# Nanobody changes against an ACT domain-containing protein

The target is an ACT domain-containing protein from Erythrobacteraceae.

Target sequence: MIELVNFRVTAHSSSGLLCKILGLFAQLGLPAPILQVSLVGVSMRIELSLANFGDARAQIVARKISGFVGVESVTVI

Starting nanobody, numbered sequentially along the chain shown: DVQLQASGGGSVQAGGSLRLSCVASQNASSLTEVGWYRQVPGSQRERVALIEGNLIYIAGSVEGRFTISRDNAKNSIYLQMNNLKPEDSAVYYCRAKTTGDYWGQGTQVTVSS

The two are predicted to dock like this:
């Protein structure tokens, strides 16, 4: 079984911010993640899952996402 | 230097709960990365949960059961452990990272079936 890494992002609901997060994956040469987006009040919850690509790289991705304006929290699982 | 004091361990039946506490000797807001690791004899320490600003890391084996939090006013880091399982039995260590890397003395958690 392929081990997954999961990113759970809570952010202000914005198409632009969603595109920015996905664009980061493209910029870093990562494959397209399994993506689920739902509304929670005025925020969106984004679940991104993909094959584990190492803890160090996952930490870099998570830190970059957490620094985007409008991102409220990031959980890496 | 930062000194970390871990407490809250003990023995509990499977399905039970424990809350671990870790008190830092200096202002916790200066700590960039704080969290909990655990170790079973004969194994390497494994990461359980970490906080870094608005970023949380949580081990998949405890996701949904364990919650990490911090209270900067009390210089404390907490691990709420719910629905405990025998495989959660270990010595739990708190860790804080600044310019240095600091560890608490550990607190034993034992979960019986």
């Amino acid at each position: 079984m392929i081990e997954l890494v999961n990113f759970r992002v809570t952010a202000h609901s914005s198409s632009g911010l969603l595109c920015k997060i996905l664009g980061l994956f493209a910029q870093l040469g990562l494959p397209a993640p399994i993506l689920q987006v739902s509304l929670v009040g005025v925020s969106m919850r984004i679940e991104l899952s993909l094959a584990n690509f190492g803890d160090a790289r996952a930490q870099i991705v998570a830190r970059k996402i957490s620094g985007f304006v409008g991102v409220e929290s990031v959980t890496v699982i | 230097d930062v000194q970390l004091q871990a407490s809250g361990g003990g023995s509990v039946q499977a399905g039970g709960s424990l809350r671990l506490s870790c008190v830092a000797s200096q202002n916790a807001s200066s700590l960039t990365e704080v969290g909990w690791y655990r170790q079973v004899p004969g194994s390497q320490r494994e990461r359980v949960a970490l906080i870094e600003g608005n970023l949380i890391y949580i081990a998949g084996s405890v996701e949904g059961r364990f919650t990490i939090s911090r209270d900067n006013a009390k210089n404390s880091i907490y691990l709420q452990m719910n629905n405990l399982k025998p495989e959660d039995s270990a010595v739990y260590y708190c860790r804080a990272k600044t310019t240095g890397d600091y560890w608490g003395q550990g607190t034993q958690v034992t979960v019986s079936s």

Every structure and every binding outcome below is computed; none of it has been measured.

## 1. p.Val34Ile + p.Ile58Leu

This mutant combines a CDR1 change with a CDR2 change, and it outperforms the starting design in silico, so it becomes the current lead. Binder Ile58 pairs backbone to backbone with target Val76 and rests its side chain on target Ile77. Leu58 keeps the pairing but loses the Ile77 contact. Residue 34 doesn't touch the target in either form. The contacts therefore don't explain the gain, and neither change can claim it alone.

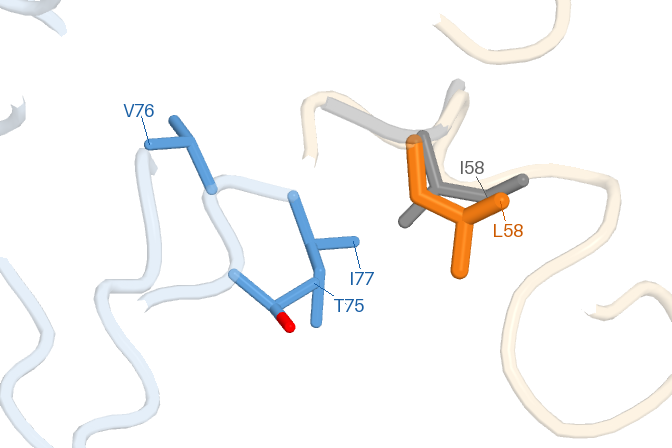
Close-up of p.Ile58Leu, with the old side chain in gray, the new one in orange and target residues Thr75, Val76 and Ile77 in blue. Only one of the repeated predictions is pictured each time, with dashes for its possible hydrogen bonds; the text goes by what most predictions agree on, which may be fewer bonds.

## 2. p.Asn54Arg

Swapping this CDR2 asparagine for arginine gives a poorer predicted binder, and the lead stays as it was. The Asn54 side chain hydrogen-bonds to the target backbone at Ser66 and Val71 and sits against Ser66, Glu72 and Ser73, while its own backbone pairs with Val74. Arg54 keeps all the hydrogen bonds but loses the side-chain packing. Probably the longer, charged side chain is too bulky to settle where the small asparagine does.

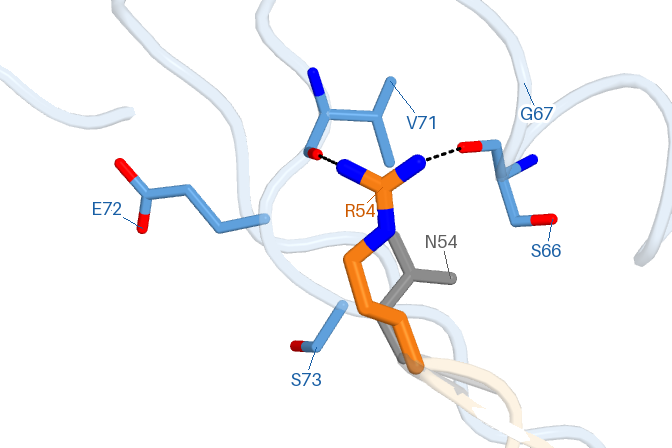
Close-up of p.Asn54Arg beside target residues Ser66, Gly67, Val71, Glu72 and Ser73.

## 3. p.Asn54Ser + p.Tyr57Gln

Two neighboring CDR2 positions change here, and the mutant is predicted to destabilize the complex badly; it is not carried forward. Ser54 retains only the backbone pairing with target Val74, losing the side-chain hydrogen bonds and the packing. Tyr57 lies across target Gln59 and Val76; Gln57 gains a hydrogen bond to Gln59 but no longer covers Val76. A plausible reading is that both new side chains offer too little contact surface, though the pair can't be separated.

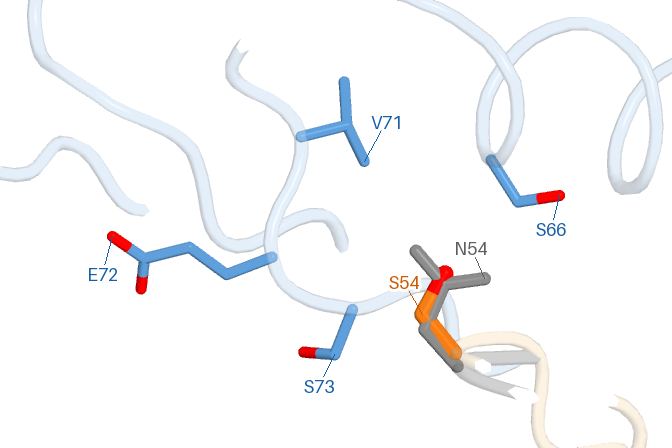
Close-up of p.Asn54Ser beside target residues Ser66, Val71, Glu72 and Ser73.

## 4. p.Asn54Leu + p.Tyr57Phe

With a greasy residue at 54 and the tyrosine hydroxyl removed at 57, predicted affinity is lower than the current lead's, and the lead stands. Leu54 still leans on target Glu72 and keeps the backbone pairing with Val74, but it can't make the side-chain hydrogen bonds to the backbone of Ser66 and Val71. Phe57 preserves the contacts with Gln59 and Val76. The likelier culprit is the lost polarity at 54, but the mutant doesn't prove it.

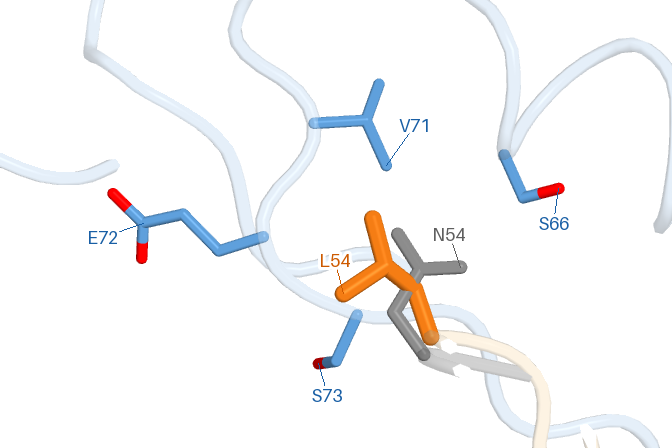
Close-up of p.Asn54Leu beside target residues Ser66, Val71, Glu72 and Ser73.

## 5. p.Leu55Ile

This single CDR2 change comes out ahead in the prediction, and the mutant becomes the current lead. Leu55 covers target Ala62, Arg63 and Val74; Ile55 covers the same three and reaches Ser66 as well. Around it, binder Glu52 now also packs against target Arg63, and Asn54 trades its hydrogen bond at the Ser66 backbone for one at Glu72. A salt bridge from binder Arg47 to target Asp55 disappears. The two side chains are equally large and hydrophobic, so the difference in branching seems to be what suits this patch.

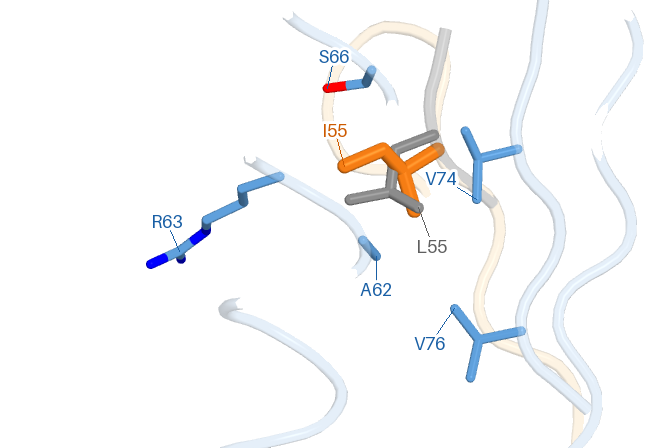
Close-up of p.Leu55Ile beside target residues Ala62, Arg63, Ser66, Val74 and Val76.

## 6. p.Asn54Tyr + p.Tyr57Val

Here an aromatic ring arrives at 54 and another leaves 57, and the mutant falls far behind in the prediction. The lead is unchanged. Tyr54 keeps the backbone pairing with target Val74 but not asparagine's hydrogen bond to the Glu72 backbone or its packing on Ser73. Val57 makes only marginal contact with Gln59 and Val76, presumably because it is much smaller than tyrosine. Binder Glu33 and Glu52 also lose contacts with the target, and a regained Arg47–Asp55 salt bridge doesn't make up for it.

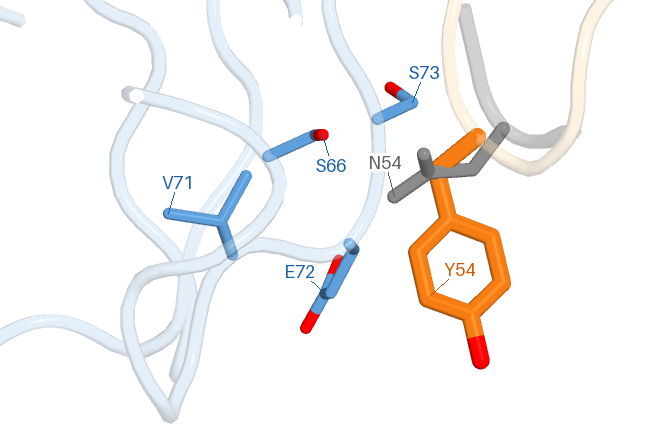
Close-up of p.Asn54Tyr beside target residues Ser66, Val71, Glu72 and Ser73.

## 7. p.Tyr57Leu + p.Leu58Ala

Trimming both of these adjacent CDR2 side chains yields a much poorer predicted binder, so the lead holds. On paper little is missing: Leu57 still touches target Gln59 and Val76, and Ala58 keeps its backbone pairing with Val76. Binder Ile55, however, loses its contact with target Val74. The smaller side chains may support the neighboring residues less well, but the listed contacts only partly explain so large a drop.

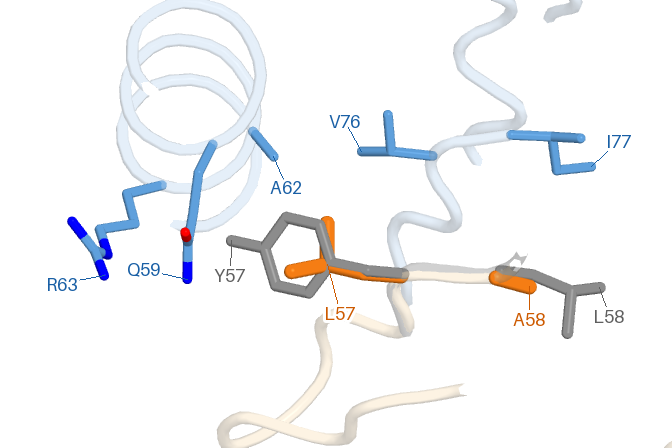
Close-up of p.Tyr57Leu and p.Leu58Ala beside target residues Gln59, Ala62, Arg63, Val76 and Ile77.

## 8. p.Thr32Pro + p.Lys97Leu

One change falls in CDR1 and the other in CDR3, and together they leave predicted affinity essentially where it was; the lead is retained. Neither Thr32 nor Lys97 has a lasting contact with the target, and neither do Pro32 and Leu97. With no interface contact made or broken, a flat result is unsurprising.

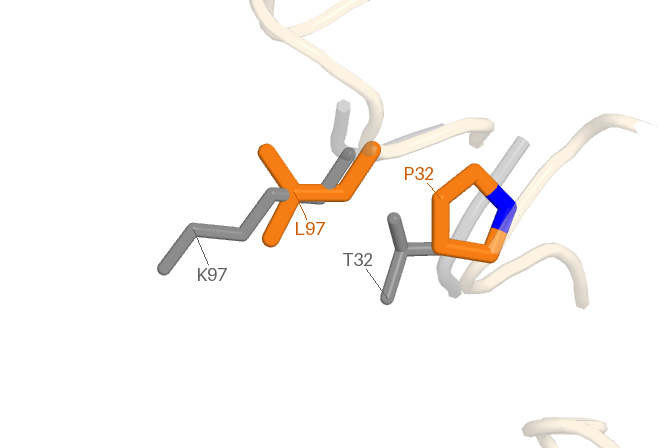
Close-up of p.Thr32Pro and p.Lys97Leu, with no target residue close enough to be drawn.

## 9. p.Lys97Leu

Tested on its own, the CDR3 change is predicted to be neutral, and the current lead remains. Residue 97 stays away from the target as lysine and as leucine. Exchanging a positive charge for a hydrophobic side chain appears to matter little to the modelled binding here.

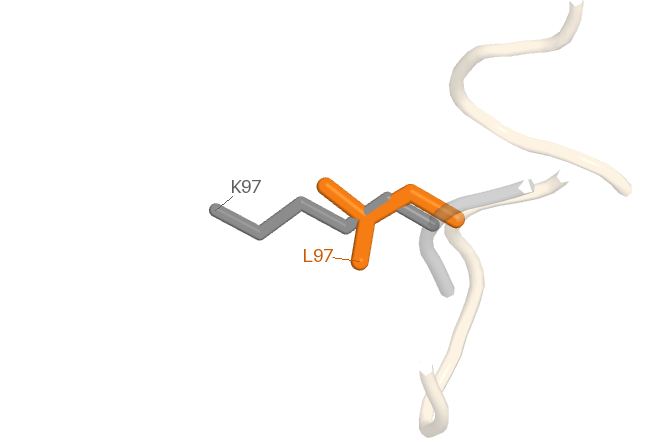
Close-up of p.Lys97Leu, with no target residue close enough to be drawn.

## 10. p.Asn54Ser + p.Tyr57Phe

This mutant pairs a shortened residue 54 with phenylalanine at 57, and it strongly underperforms the lead in silico; it goes no further. Phe57 holds on to target Gln59 and Val76. Ser54 only grazes Ser66, Ser73 and Val74, losing even the backbone pairing with Val74, and binder Ile55 lets go of Val74 too. The contact losses center on 54, which suggests that serine is too short there, although Phe57 may contribute.

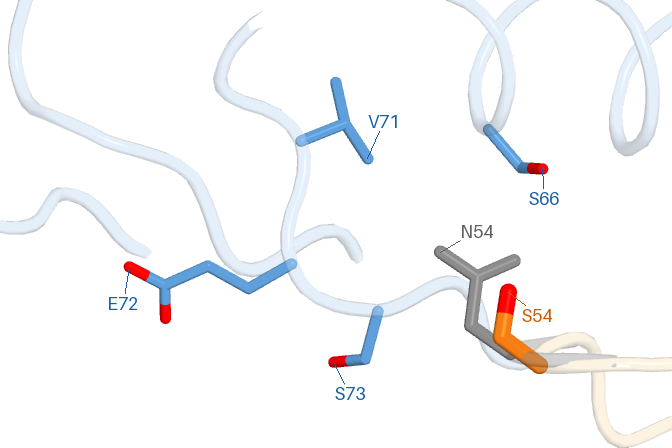
Close-up of p.Asn54Ser beside target residues Ser66, Val71, Glu72 and Ser73.

## 11. p.Glu52Asp + p.Ile55Leu

A shorter acid at 52 joins a return to leucine at 55, and the mutant comes out behind in the prediction, leaving the lead in place. Asp52 keeps the salt bridge with target Arg63 but gives up glutamate's hydrogen bond to Gln59 and its packing on Arg63. Leu55 loses the contact with Ser66. Asp52's shorter reach could account for part of the deficit, and the reversal at 55 for another part.

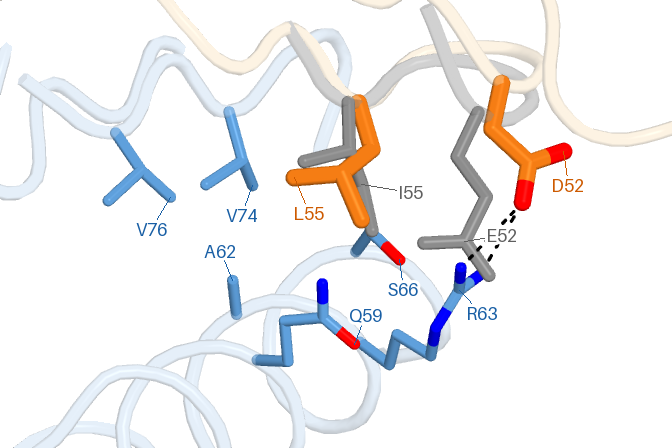
Close-up of p.Glu52Asp and p.Ile55Leu beside target residues Gln59, Ala62, Arg63, Ser66, Val74 and Val76.

## 12. p.Ala28Ile + p.Asp101Ile

Isoleucine goes into CDR1 and CDR3 at once, and the mutant is predicted to stabilize the complex, which makes it the current lead. Neither position touches the target before or after the change. The one listed difference is a loss, the hydrogen bond between binder Glu33 and target Gln59. The contacts don't explain the improvement, and nothing here shows which isoleucine matters.

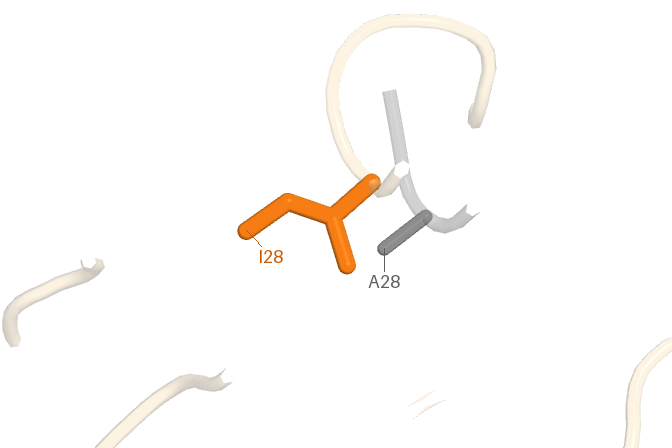
Close-up of p.Ala28Ile, with no target residue close enough to be drawn.

## 13. p.Ile55Leu + p.Tyr57Phe

Leucine returns to 55, this time alongside phenylalanine at 57, and predicted affinity is lower; the lead is kept. Leu55 again misses target Ser66, while Phe57 keeps its hold on Gln59 and Val76. Asn54 shifts its hydrogen bond from the Glu72 backbone to that of Ser66. The result agrees with the earlier preference for isoleucine at 55, but a cost from the missing tyrosine hydroxyl can't be excluded.

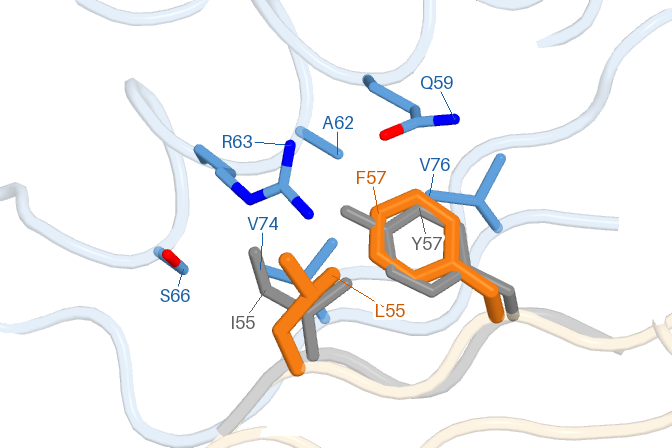
Close-up of p.Ile55Leu and p.Tyr57Phe beside target residues Gln59, Ala62, Arg63, Ser66, Val74 and Val76.

## 14. p.Asn54Ser + p.Ile55Tyr

Changing these two neighbors together produces a far poorer predicted binder, and the lead survives. The model doesn't settle on a reliable placement for this mutant, so its contacts can't be compared one by one. What is at stake is clear: Asn54's contacts with target Glu72, Ser73 and Val74, and Ile55's cover over Ala62, Arg63, Ser66 and Val74. A bulky, partly polar tyrosine may be a poor replacement for compact isoleucine.

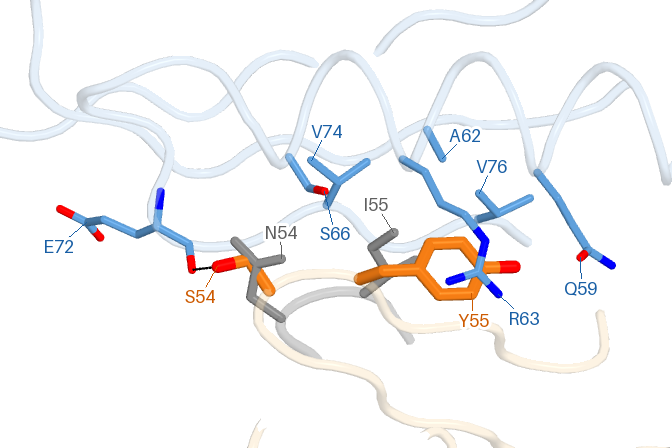
Close-up of p.Asn54Ser and p.Ile55Tyr beside target residues Gln59, Ala62, Arg63, Ser66, Glu72, Val74 and Val76.

## 15. p.Ile56Tyr + p.Leu58Ala

Residue 56 grows and residue 58 shrinks, and the mutant underperforms in silico, so the lead doesn't move. Tyr56 keeps the backbone pairing with target Val74 and Val76 and the packing on Thr75; Ala58 keeps its pairing with Val76. The listed loss is next door, where binder Tyr57 gives up Gln59. That may be part of the cost, but the two changes can't be told apart.

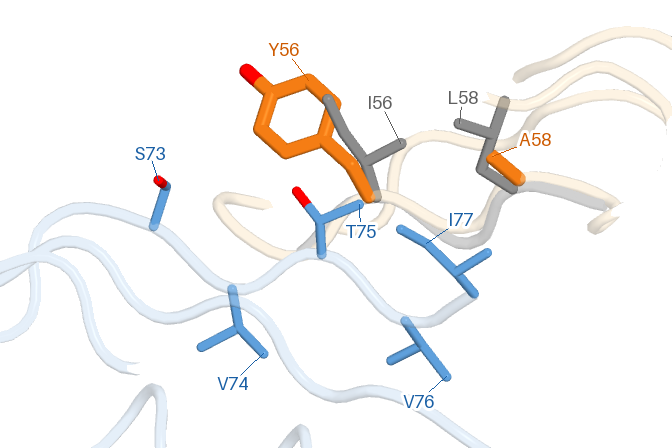
Close-up of p.Ile56Tyr and p.Leu58Ala beside target residues Ser73, Val74, Thr75, Val76 and Ile77.

## 16. p.Glu33Asp

Shortening this CDR1 acid by one carbon makes no real difference to predicted affinity, and the current lead stays. In the lead, Glu33 has only a fleeting contact with target Gln59 and Arg63, and Asp33 has none worth noting. There was little to lose.

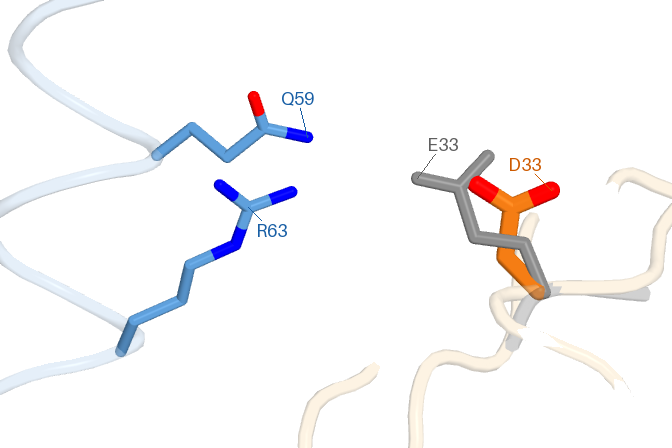
Close-up of p.Glu33Asp beside target residues Gln59 and Arg63.

## 17. p.Glu33Asp + p.Tyr57His

The same CDR1 change now comes with histidine at 57, and the complex is predicted to be strongly destabilized; the lead is not replaced. His57 still meets target Val76 but loses Gln59, and binder Asn54 loses its packing on Ser73. Since p.Glu33Asp alone is neutral on this same lead, the drop points to histidine, whose smaller ring probably covers less of the target.

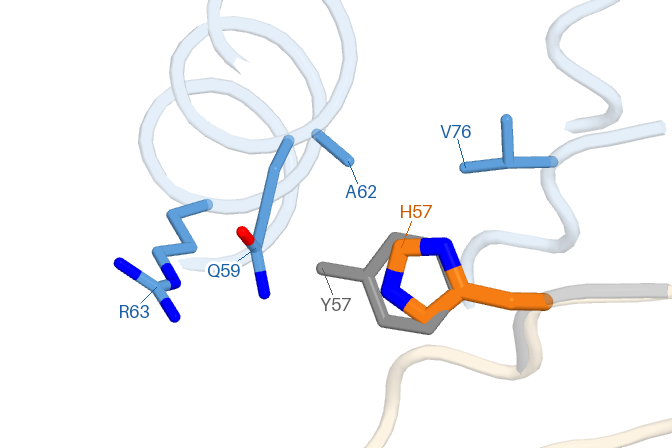
Close-up of p.Tyr57His beside target residues Gln59, Ala62, Arg63 and Val76.

## The final design

The best design is the mutant from trial 12. It carries p.Ala28Ile, p.Val34Ile, p.Leu55Ile, p.Ile58Leu and p.Asp101Ile, and is a far better predicted binder than the start.

Final sequence: DVQLQASGGGSVQAGGSLRLSCVASQNISSLTEIGWYRQVPGSQRERVALIEGNIIYLAGSVEGRFTISRDNAKNSIYLQMNNLKPEDSAVYYCRAKTTGIYWGQGTQVTVSS

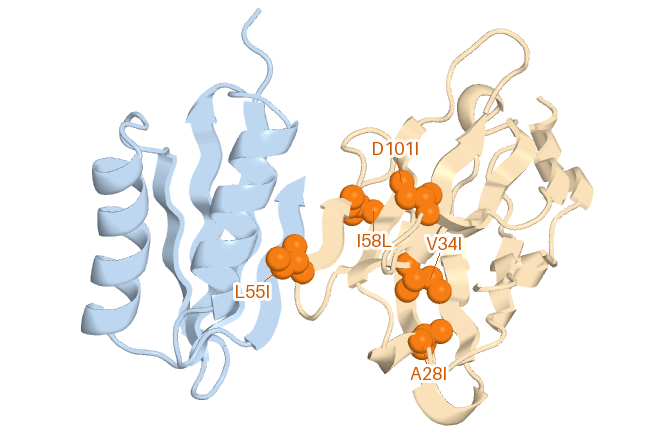
The whole final complex, with the target in pale blue, the binder in pale orange and the side chains that differ from the start as orange spheres.

## What this target wants from a binder

The modelled interface runs through CDR2, residues 52 to 58, against one strand and one helix of the target. At 54, the predictions favor asparagine, small and polar. Arginine alone is worse, and serine, leucine and tyrosine all fail in combinations. At 55, they favor isoleucine over leucine against the patch formed by Ala62, Arg63, Ser66 and Val74.

At 57, keep tyrosine. Histidine looks costly in its own right; glutamine, valine, leucine and phenylalanine were tried only alongside other changes, and every one of those mutants falls behind. Residues 56 and 58 pair through their backbones, so contacts alone say little about their side chains, though both mutants with alanine at 58 do worse.

An acid at 52 suits target Arg63, with glutamate the safer choice, and framework Glu63 adds an untested salt bridge to target Arg8. Positions 33 and 97 tolerate the changes tried. The isoleucines at 28 and 101 help as a pair for reasons the contacts don't show, so treat them as an observation, not a rule.